Student: What kind of surface does this minibinder cover on its target, an ABC transporter substrate-binding protein? Here are the sequences.

Target: MWFATLLGMASPATSAANVNGAIAAVEKIHALVVAAANGPASKLAPLLERHLDLGEIARKVAGKAWDGAGESERRKFLIVLRDVMAVELDRRIRGDDRLRINEAKPLGARDVVVLTSQIRRDGSARRIDWKMRPCGASFCLFDLVGNGASLTVARRDDYAVRLKALDGSLAALTRSLRAELDGRK

Starting binder: MIRVGNKEVTEEELIELARERLREKFGPDANAEIRLLYHKYKGRTIVFVYYLDPNGGFWFLAKFVFYVD

A model of the two together, with the target as the first chain:
């Protein structure tokens, strides 16, 4: 007769280790953004790649166009999306901002939301909430919330408008985003 | 001229529509720089309308797509 002992497979997403891991990942991303603040966002983007859950972000923002795309189209989209995320972070976090961790708490079964304030030189504060997901031995960013607005929801709305004009093509969306990024230089 | 549905509009009219939409979404005090990106696709020119929050408070949103004939 075989006896199966279920080891503690409940690795609760609410454990102190999970929350602390998410906080550490947020602090790492913030430090990368601050360190890159005097340069172009294009220098930041490769440094961020391992800290972003680009696949989750891509699925959220591109929907059916992502689901229907081939591997080569998906890979090219992830590169432009990484560059978009670098621009978004660069715009929200200035080189002299101080990071304050206000709270970190569970978000569903495995994710953590880290509530932060960016403290400007003049003492004013901006709230940024970081949605973090387990990612190898660490946590990866998959959404930002500022002023009650989700980055991925806003980007999904944007991309839905573009995709309608672009025949649902992920490749065409990628090119439109690249053109936008090049125009910001 | 830029086509919105069956109507032709000027760039100035597009910018005003974009401001109205911004205030509908984020309130009457919402303010953003509005930019137009002209993008070629399949032999046509498409205008994407962008909102750029100078203070970084809004997420970037493209809310309108229009065509230049």
């Amino acid at each position: 007769m075989w006896f199966a002992t279920l080891l503690g497979m409940a690795s609760p997403a609410t454990s102190a280790a999970n929350v602390n891991g998410a906080i550490a990942a947020v602090e790492k991303i913030h430090a990368l953004v601050v360190a890159a603040a005097n340069g172009p966002a294009s220098k930041l983007a490769p440094l961020l790649e391992r800290h972003l859950d680009l696949g989750e972000i891509a699925r959220k923002v591109a929907g059916k166009a992502w689901d229907g795309a081939g591997e080569s189209e998906r890979r090219k989209f992830l590169i432009v999306l990484r560059d978009v995320m670098a621009v978004e972070l660069d715009r929200r976090i200035r080189g002299d901002d101080r990071l304050r961790i206000n709270e970190a708490k569970p978000l569903g079964a495995r994710d953590v939301v880290v509530l932060t304030s960016q403290i400007r030189r003049d003492g004013s504060a901006r709230r940024i909430d970081w949605k973090m997901r387990p990612c190898g031995a660490s946590f990866c960013l998959f959404d930002l919330v500022g002023n009650g607005a989700s980055l991925t929801v806003a980007r999904r709305d944007d991309y839905a408008v573009r995709l309608k004009a672009l025949d649902g093509s992920l490749a065409a969306l990628t090119r439109s985003l690249r053109a936008e990024l090049d125009g910001r230089k | 001229m830029i086509r919105v549905g069956n109507k032709e509009v000027t760039e100035e009219e597009l910018i005003e529509l974009a401001r109205e939409r911004l205030r509908e979404k984020f309130g009457p005090d919402a303010n953003a720089e509005i930019r137009l990106l002209y993008h070629k696709y399949k032999g046509r020119t498409i205008v994407f309308v962008y909102y750029l929050d100078p203070n970084g408070g809004f997420w970037f949103l493209a809310k309108f797509v229009f065509y230049v004939d």

Tutor: A mostly helical one, with some loop and strand, where charged and nonpolar side chains mingle. Every structure and every shift in binding we discuss comes from computation, not experiment. The starting binder has no reliably predicted placement on the target.

Student: The first trial changes the binder's His39 to Gln and Gly57 to Asp. What happens?

Tutor: Predicted affinity increases greatly, and a defined pose appears. Gln39, on the third strand, rests against the target's Leu166 and Ser176 and hydrogen-bonds to Ser176 and the Ala172 backbone. Asp57, on the fifth strand, forms a salt bridge with the target's Arg126. Either change or both could be responsible, and this becomes the working design.

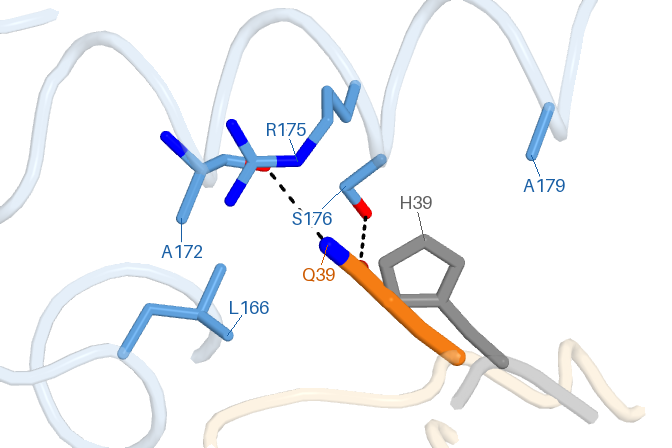
His39 to Gln near the target's Leu166, Ala172 and Ser176, with the old side chain gray, the new one orange and target residues blue. In every panel, a dashed line is a polar contact in that particular model; the text follows the consensus of the predictions, so the two can differ.

Student: What about adding Gly56 to Ile, Leu61 to Pro and Ala62 to Leu?

Tutor: That is predicted to strengthen binding greatly, so all three carry forward. The pose shifts. Loop residue Gly56 only grazed the target's Arg91, whereas Ile56 lies against Ala149 and makes a backbone hydrogen bond to Arg92. Pro61 keeps leucine's contact with the target's Asp158 and adds Val161. Position 62 has no lasting contact either way. A closer nonpolar fit may help, but the credit is shared.

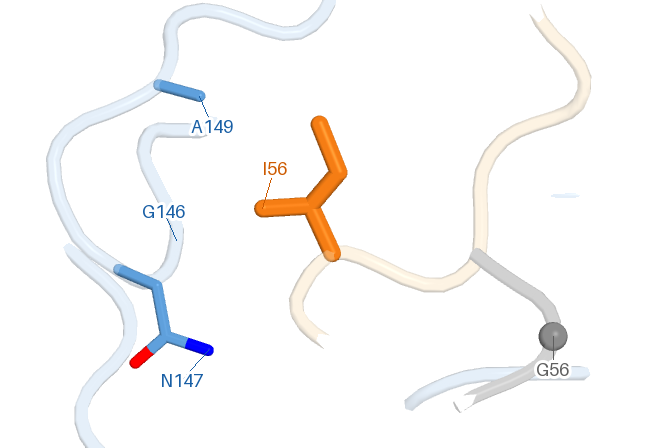
Gly56 to Ile beside the target's Gly146, Asn147 and Ala149, with the old binder laid onto the new pose.

Student: And Arg35 to Asp with Pro61 to Ile?

Tutor: The pair underperforms badly in silico. Arg35, on the third strand, sat near the like-charged target Arg184, while Asp35 finds no steady partner. Ile61 loses the target's Val161 and only brushes Asp158. As the pose shifts, the binder's Tyr50 also leaves Asp158. The lost contacts may outweigh any relief from repulsion.

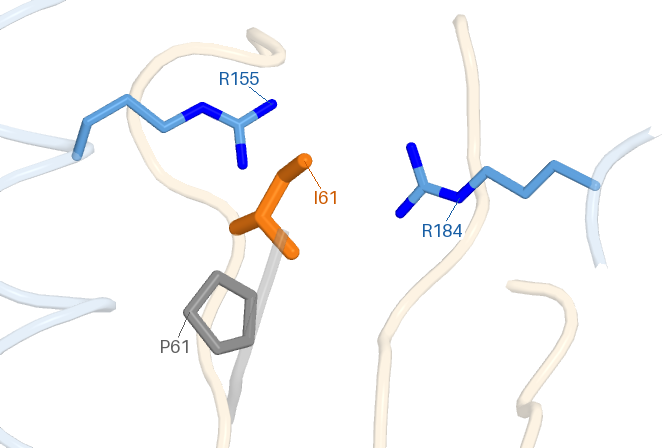
Pro61 to Ile, with the target's Arg155 and Arg184 and the old binder laid onto the new pose.

Student: How does Leu52 to Tyr fare on its own?

Tutor: It is expected to enhance affinity and joins the working design. Leu52, on the fourth strand, had no consistent contact, and the longer tyrosine just reaches the target's Arg91. So faint a touch doesn't really explain the gain.

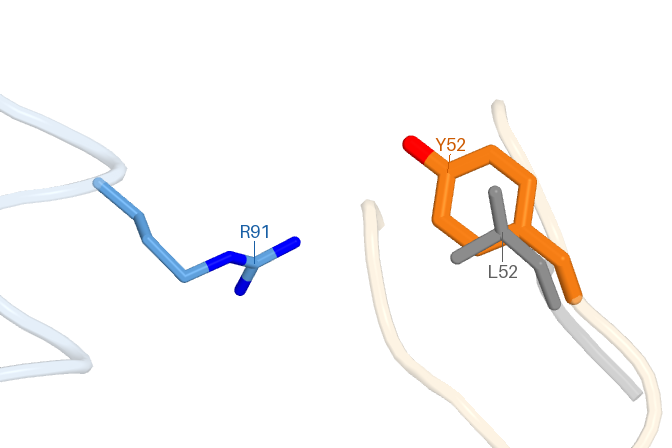
Leu52 to Tyr near the target's Arg91.

Student: Suppose we combine Gln39 to Phe, Ile46 to Pro and Asp57 to Phe?

Tutor: Predicted affinity decreases sharply. Phe39 still meets the target's Leu166 and Ser176, and adds Arg175, but its ring cannot supply glutamine's hydrogen bonds. Pro46 gives up isoleucine's contact with the target's Ala165, hardly reaches Leu166, and may disturb the fourth strand. Asp57 was by now pairing with both Arg91 and Arg126 on the target, and Phe57 holds neither. Any of these losses could matter.

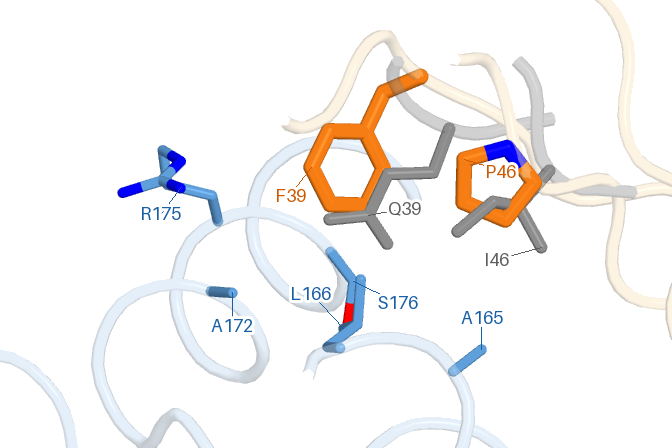
Gln39 to Phe and Ile46 to Pro, with the target's Ala165, Leu166, Ala172, Arg175 and Ser176.

Student: What comes of Ile56 to Gly together with Asp57 to Gly?

Tutor: Those reversions are predicted to weaken binding considerably. Gly56 loses the target's Ala149 and the backbone bond to Arg92, merely skimming Arg92 and Arg126. Gly57 keeps its own backbone bond to Arg92, but has no side chain for salt bridges. Adjacent glycines may also loosen this stretch of the binder.

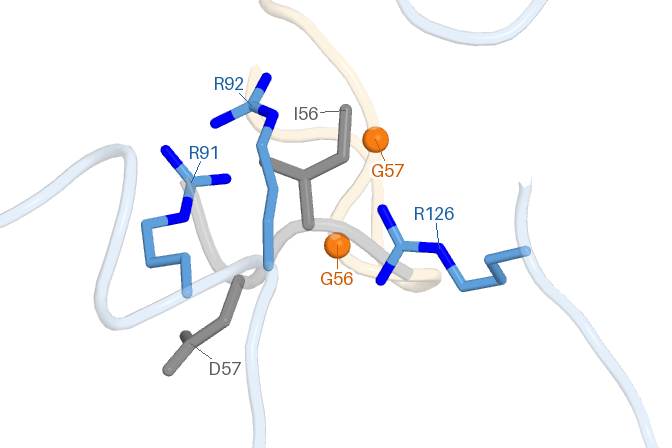
Ile56 to Gly and Asp57 to Gly near the target's Arg91, Arg92 and Arg126, with the old binder laid onto the new pose.

Student: What does Pro61 to Lys do?

Tutor: It is expected to reduce affinity substantially. Proline nestled against the target's Asp158 and Val161, but lysine makes no stable contact, despite the acid nearby. The binder's Ile56 also loses its hold on the target's Arg92 and Ala149. A long, flexible side chain seems a poor match for this spot.

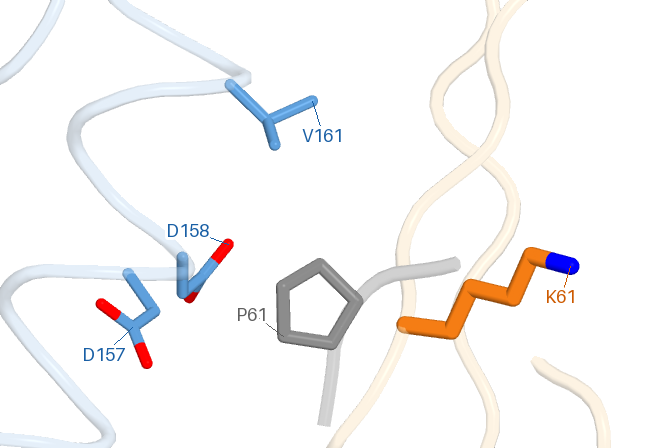
Pro61 to Lys near the target's Asp157, Asp158 and Val161.

Student: And Phe58 to Leu?

Tutor: Predicted affinity decreases. On the fifth strand, Phe58 spans the target's Ala154 and Arg155, whereas leucine reaches only Ala154. Binder residues 56 and 57 lose their backbone bonds to the target's Arg92, and Phe60 comes off the target's Ala154. The broader ring probably helps seat its neighbours.

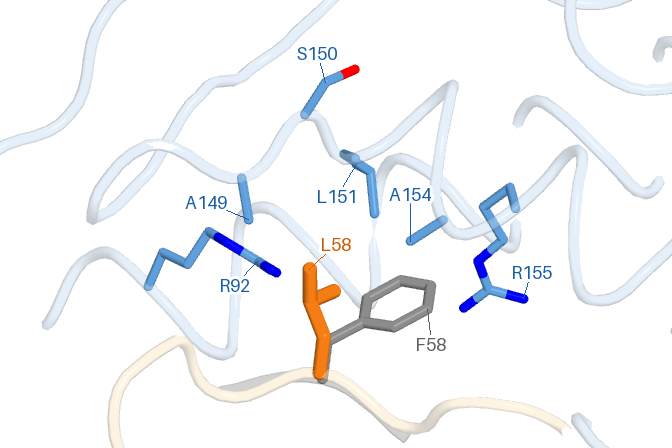
Phe58 to Leu among the target's Arg92, Leu151, Ala154 and Arg155.

Student: How about Leu36 to Glu with Tyr50 to Glu?

Tutor: This underperforms severely in silico, and no dependable pose remains. Tyr50, on the fourth strand, hydrogen-bonded to the target's Asp158 and Arg162, and a glutamate there might be repelled by Asp158. Leu36 had no regular target contact, so a charge in its place might instead upset the binder's fold. The trial cannot separate these possibilities.

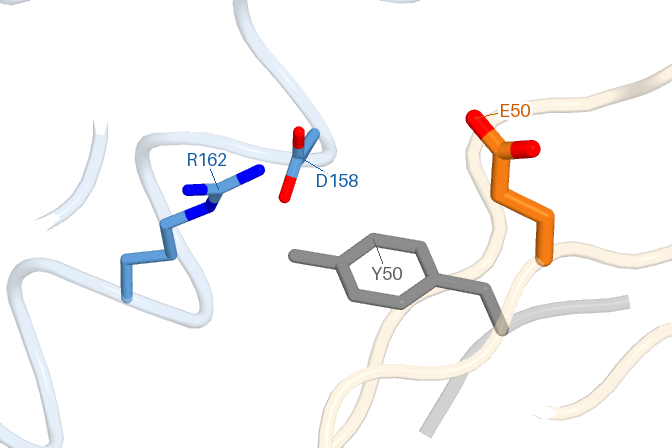
Tyr50 to Glu near the target's Asp158 and Arg162, with the variant laid onto the earlier pose.

Student: What follows from Gln39 to Arg, Asp57 to Tyr and Lys63 to Asn?

Tutor: Together they are predicted to weaken binding markedly. Arg39 bonds to the target's Ser176 backbone and reaches Ala179 and Glu180, but leaves Leu166 and Ala172. Tyr57 hydrogen-bonds to the target's Arg126, yet being neutral it forms no salt bridge. In the loop, Asn63 scarcely meets the target's Val161, where lysine lay against it. The new contacts apparently don't make up for the old.

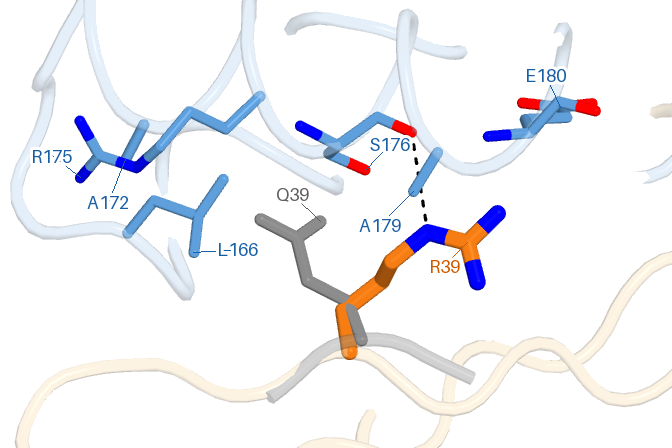
Gln39 to Arg, with the target's Leu166, Ala172, Ser176, Ala179 and Glu180.

Student: And Tyr38 to His with Pro61 to Asn?

Tutor: Predicted affinity is about unchanged, so the working design stands. His38 loses only a glancing contact with the target's Arg184. Asn61 preserves proline's contacts with the target's Asp158 and Val161 and adds a hydrogen bond to Asp158, though some backbone bonds elsewhere disappear. This suggests that position 61 needs a compact fit more than proline itself.

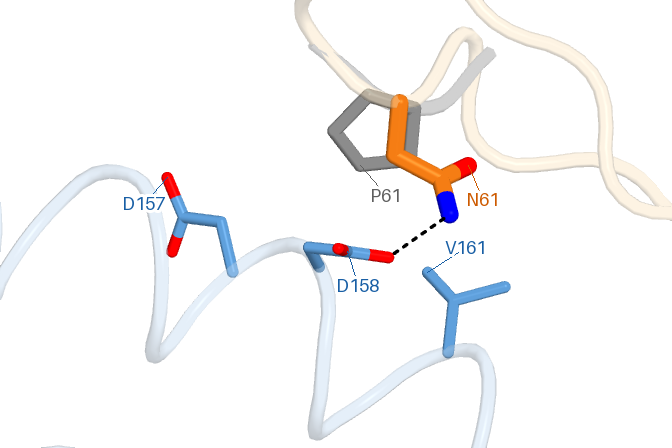
Pro61 to Asn beside the target's Asp157, Asp158 and Val161.

Student: What is the effect of Arg35 to His and Phe48 to Glu?

Tutor: They are expected to reduce affinity drastically, and the binder's placement becomes uncertain. Arg35 has no persistent contact in the working design, but Phe48, on the fourth strand, covers the target's Val161, Arg162 and Ala165. Putting a charge on that largely nonpolar patch is the likelier cause, though it isn't tested alone.

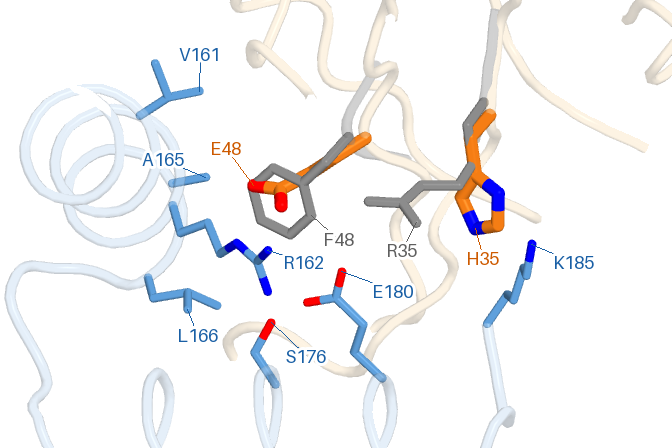
Phe48 to Glu and Arg35 to His near the target's Val161, Arg162, Ala165 and Glu180, with the variant laid onto the earlier pose.

Student: How do Leu36 to Asp and Ile56 to Gln compare with the working design?

Tutor: They underperform by a wide margin in silico. Gln56 still touches the target's Ala149 but loses the backbone bond to Arg92, and the binder's Phe58 and Phe60 slip off the target's Arg155 and Ala154. Asp36, like leucine, has no steady target partner. Aspartate is a poor strand former, so some harm may lie within the binder.

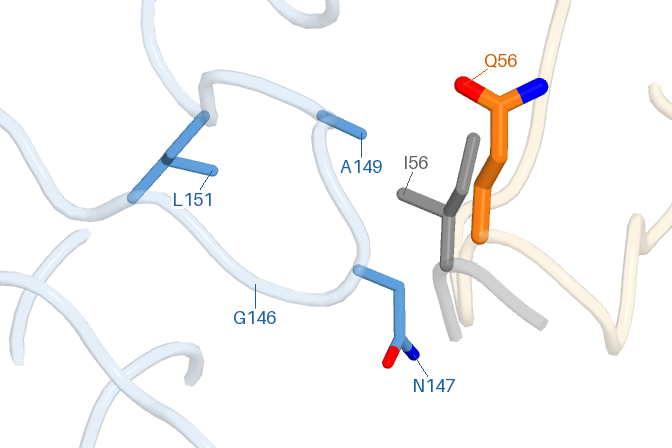
Ile56 to Gln near the target's Asn147, Ala149 and Leu151.

Student: What about Glu8 to Arg with Tyr50 to Phe?

Tutor: Predicted affinity increases, and both enter the working design. Without the hydroxyl, Phe50 gives up the hydrogen bonds to the target's Asp158 and Arg162 and leans on Arg162 instead. Those bonds therefore look dispensable. Position 8, on the second strand, has no lasting contact before or after, and the contacts don't settle which change helps.

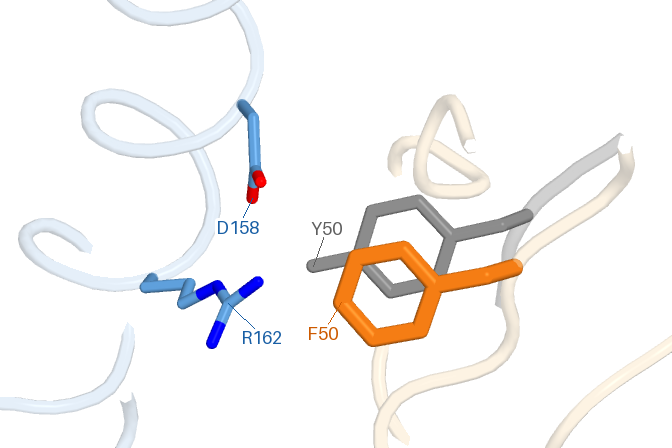
Tyr50 to Phe beside the target's Asp158 and Arg162.

Student: And Asp57 to Phe by itself?

Tutor: It is predicted to weaken binding greatly. The salt bridges to the target's Arg91 and Arg126 vanish, as do the contacts with Arg92, and the ring finds nothing in exchange. With the change isolated, we can infer that this arginine cluster suits a small acid far better than a bulky nonpolar group.

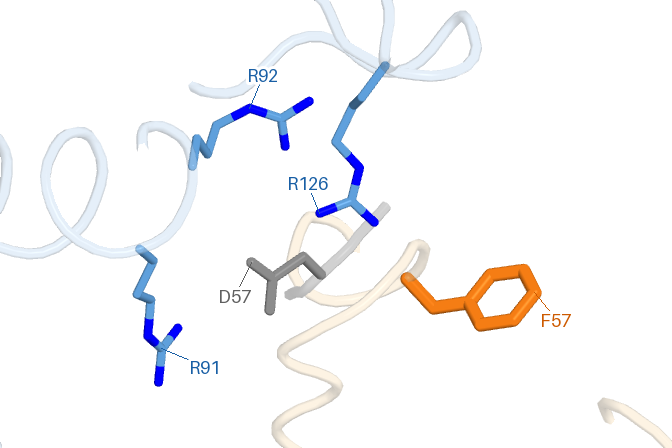
Asp57 to Phe amid the target's Arg91, Arg92 and Arg126.

Student: What happens with Asp57 to Val?

Tutor: Predicted affinity again decreases steeply. Valine is near aspartate's size and keeps both the backbone bond and the packing with the target's Arg92, but it cannot form salt bridges. The pose shifts, and the binder's Ile56, Phe58 and Pro61 each lose a partner. That points to the negative charge as what matters.

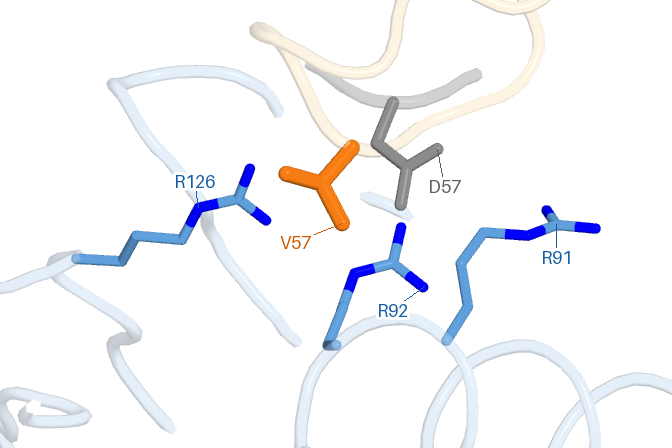
Asp57 to Val amid the target's Arg91, Arg92 and Arg126.

Student: And Phe50 to His?

Tutor: Expected affinity stays roughly level, so Phe50 remains. Histidine trades the packing on the target's Arg162 for a hydrogen bond to Asp158. Meanwhile the binder's Arg35 pairs with the target's Glu180 but approaches the like-charged Arg162. These gains and losses may cancel.

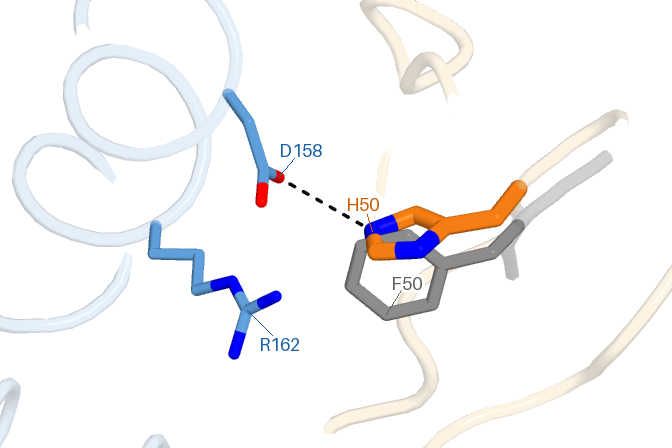
Phe50 to His beside the target's Asp158 and Arg162.

Student: Which design comes out best overall?

Tutor: The one with Arg8, Gln39, Phe50, Tyr52, Ile56, Asp57, Pro61 and Leu62. It far outperforms the start in silico, and its interface is confidently predicted.

Its sequence is: MIRVGNKRVTEEELIELARERLREKFGPDANAEIRLLYQKYKGRTIVFVFYYDPNIDFWFPLKFVFYVD

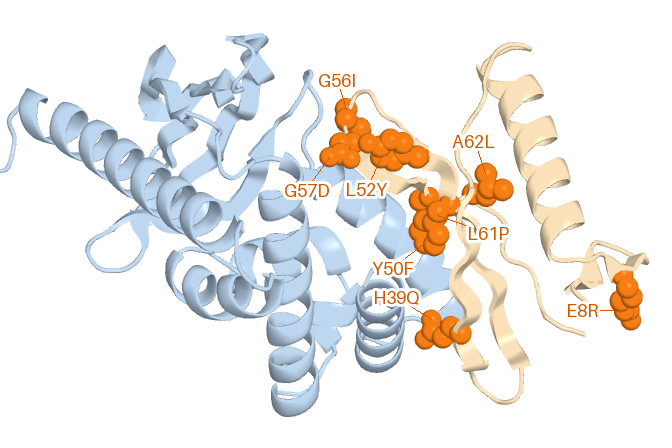
The whole final complex, with the target pale blue, the binder pale orange and side chains that differ from the start as orange spheres.

Student: So what does this target want from a binder?

Tutor: Most clearly, the predictions favor aspartate at binder position 57, facing the target's Arg91 and Arg126. Beside it, they favor nonpolar Ile56 against the target's Ala149 and aromatic Phe58 across Ala154 and Arg155.

Along that target helix, they favor a compact residue at 61, proline or possibly asparagine, meeting Asp158 and Val161. The binder's Ile46 and Phe48 cover the target's Ala165 and Arg162, and a ring at 50, phenylalanine or histidine, fares about equally. Further on, the binder's Gln39 hydrogen-bonds to the target's Ala172 and Ser176, while its Tyr41 and Lys42, never varied, engage the target's Asp167.

The predictions argue against removing the charge at 57, shrinking 58 to leucine or putting lysine at 61. Less certainly, because these changes come in groups, they disfavor acids at 36, 48 or 50, phenylalanine or arginine at 39, proline at 46, glycine or glutamine at 56, and isoleucine at 61.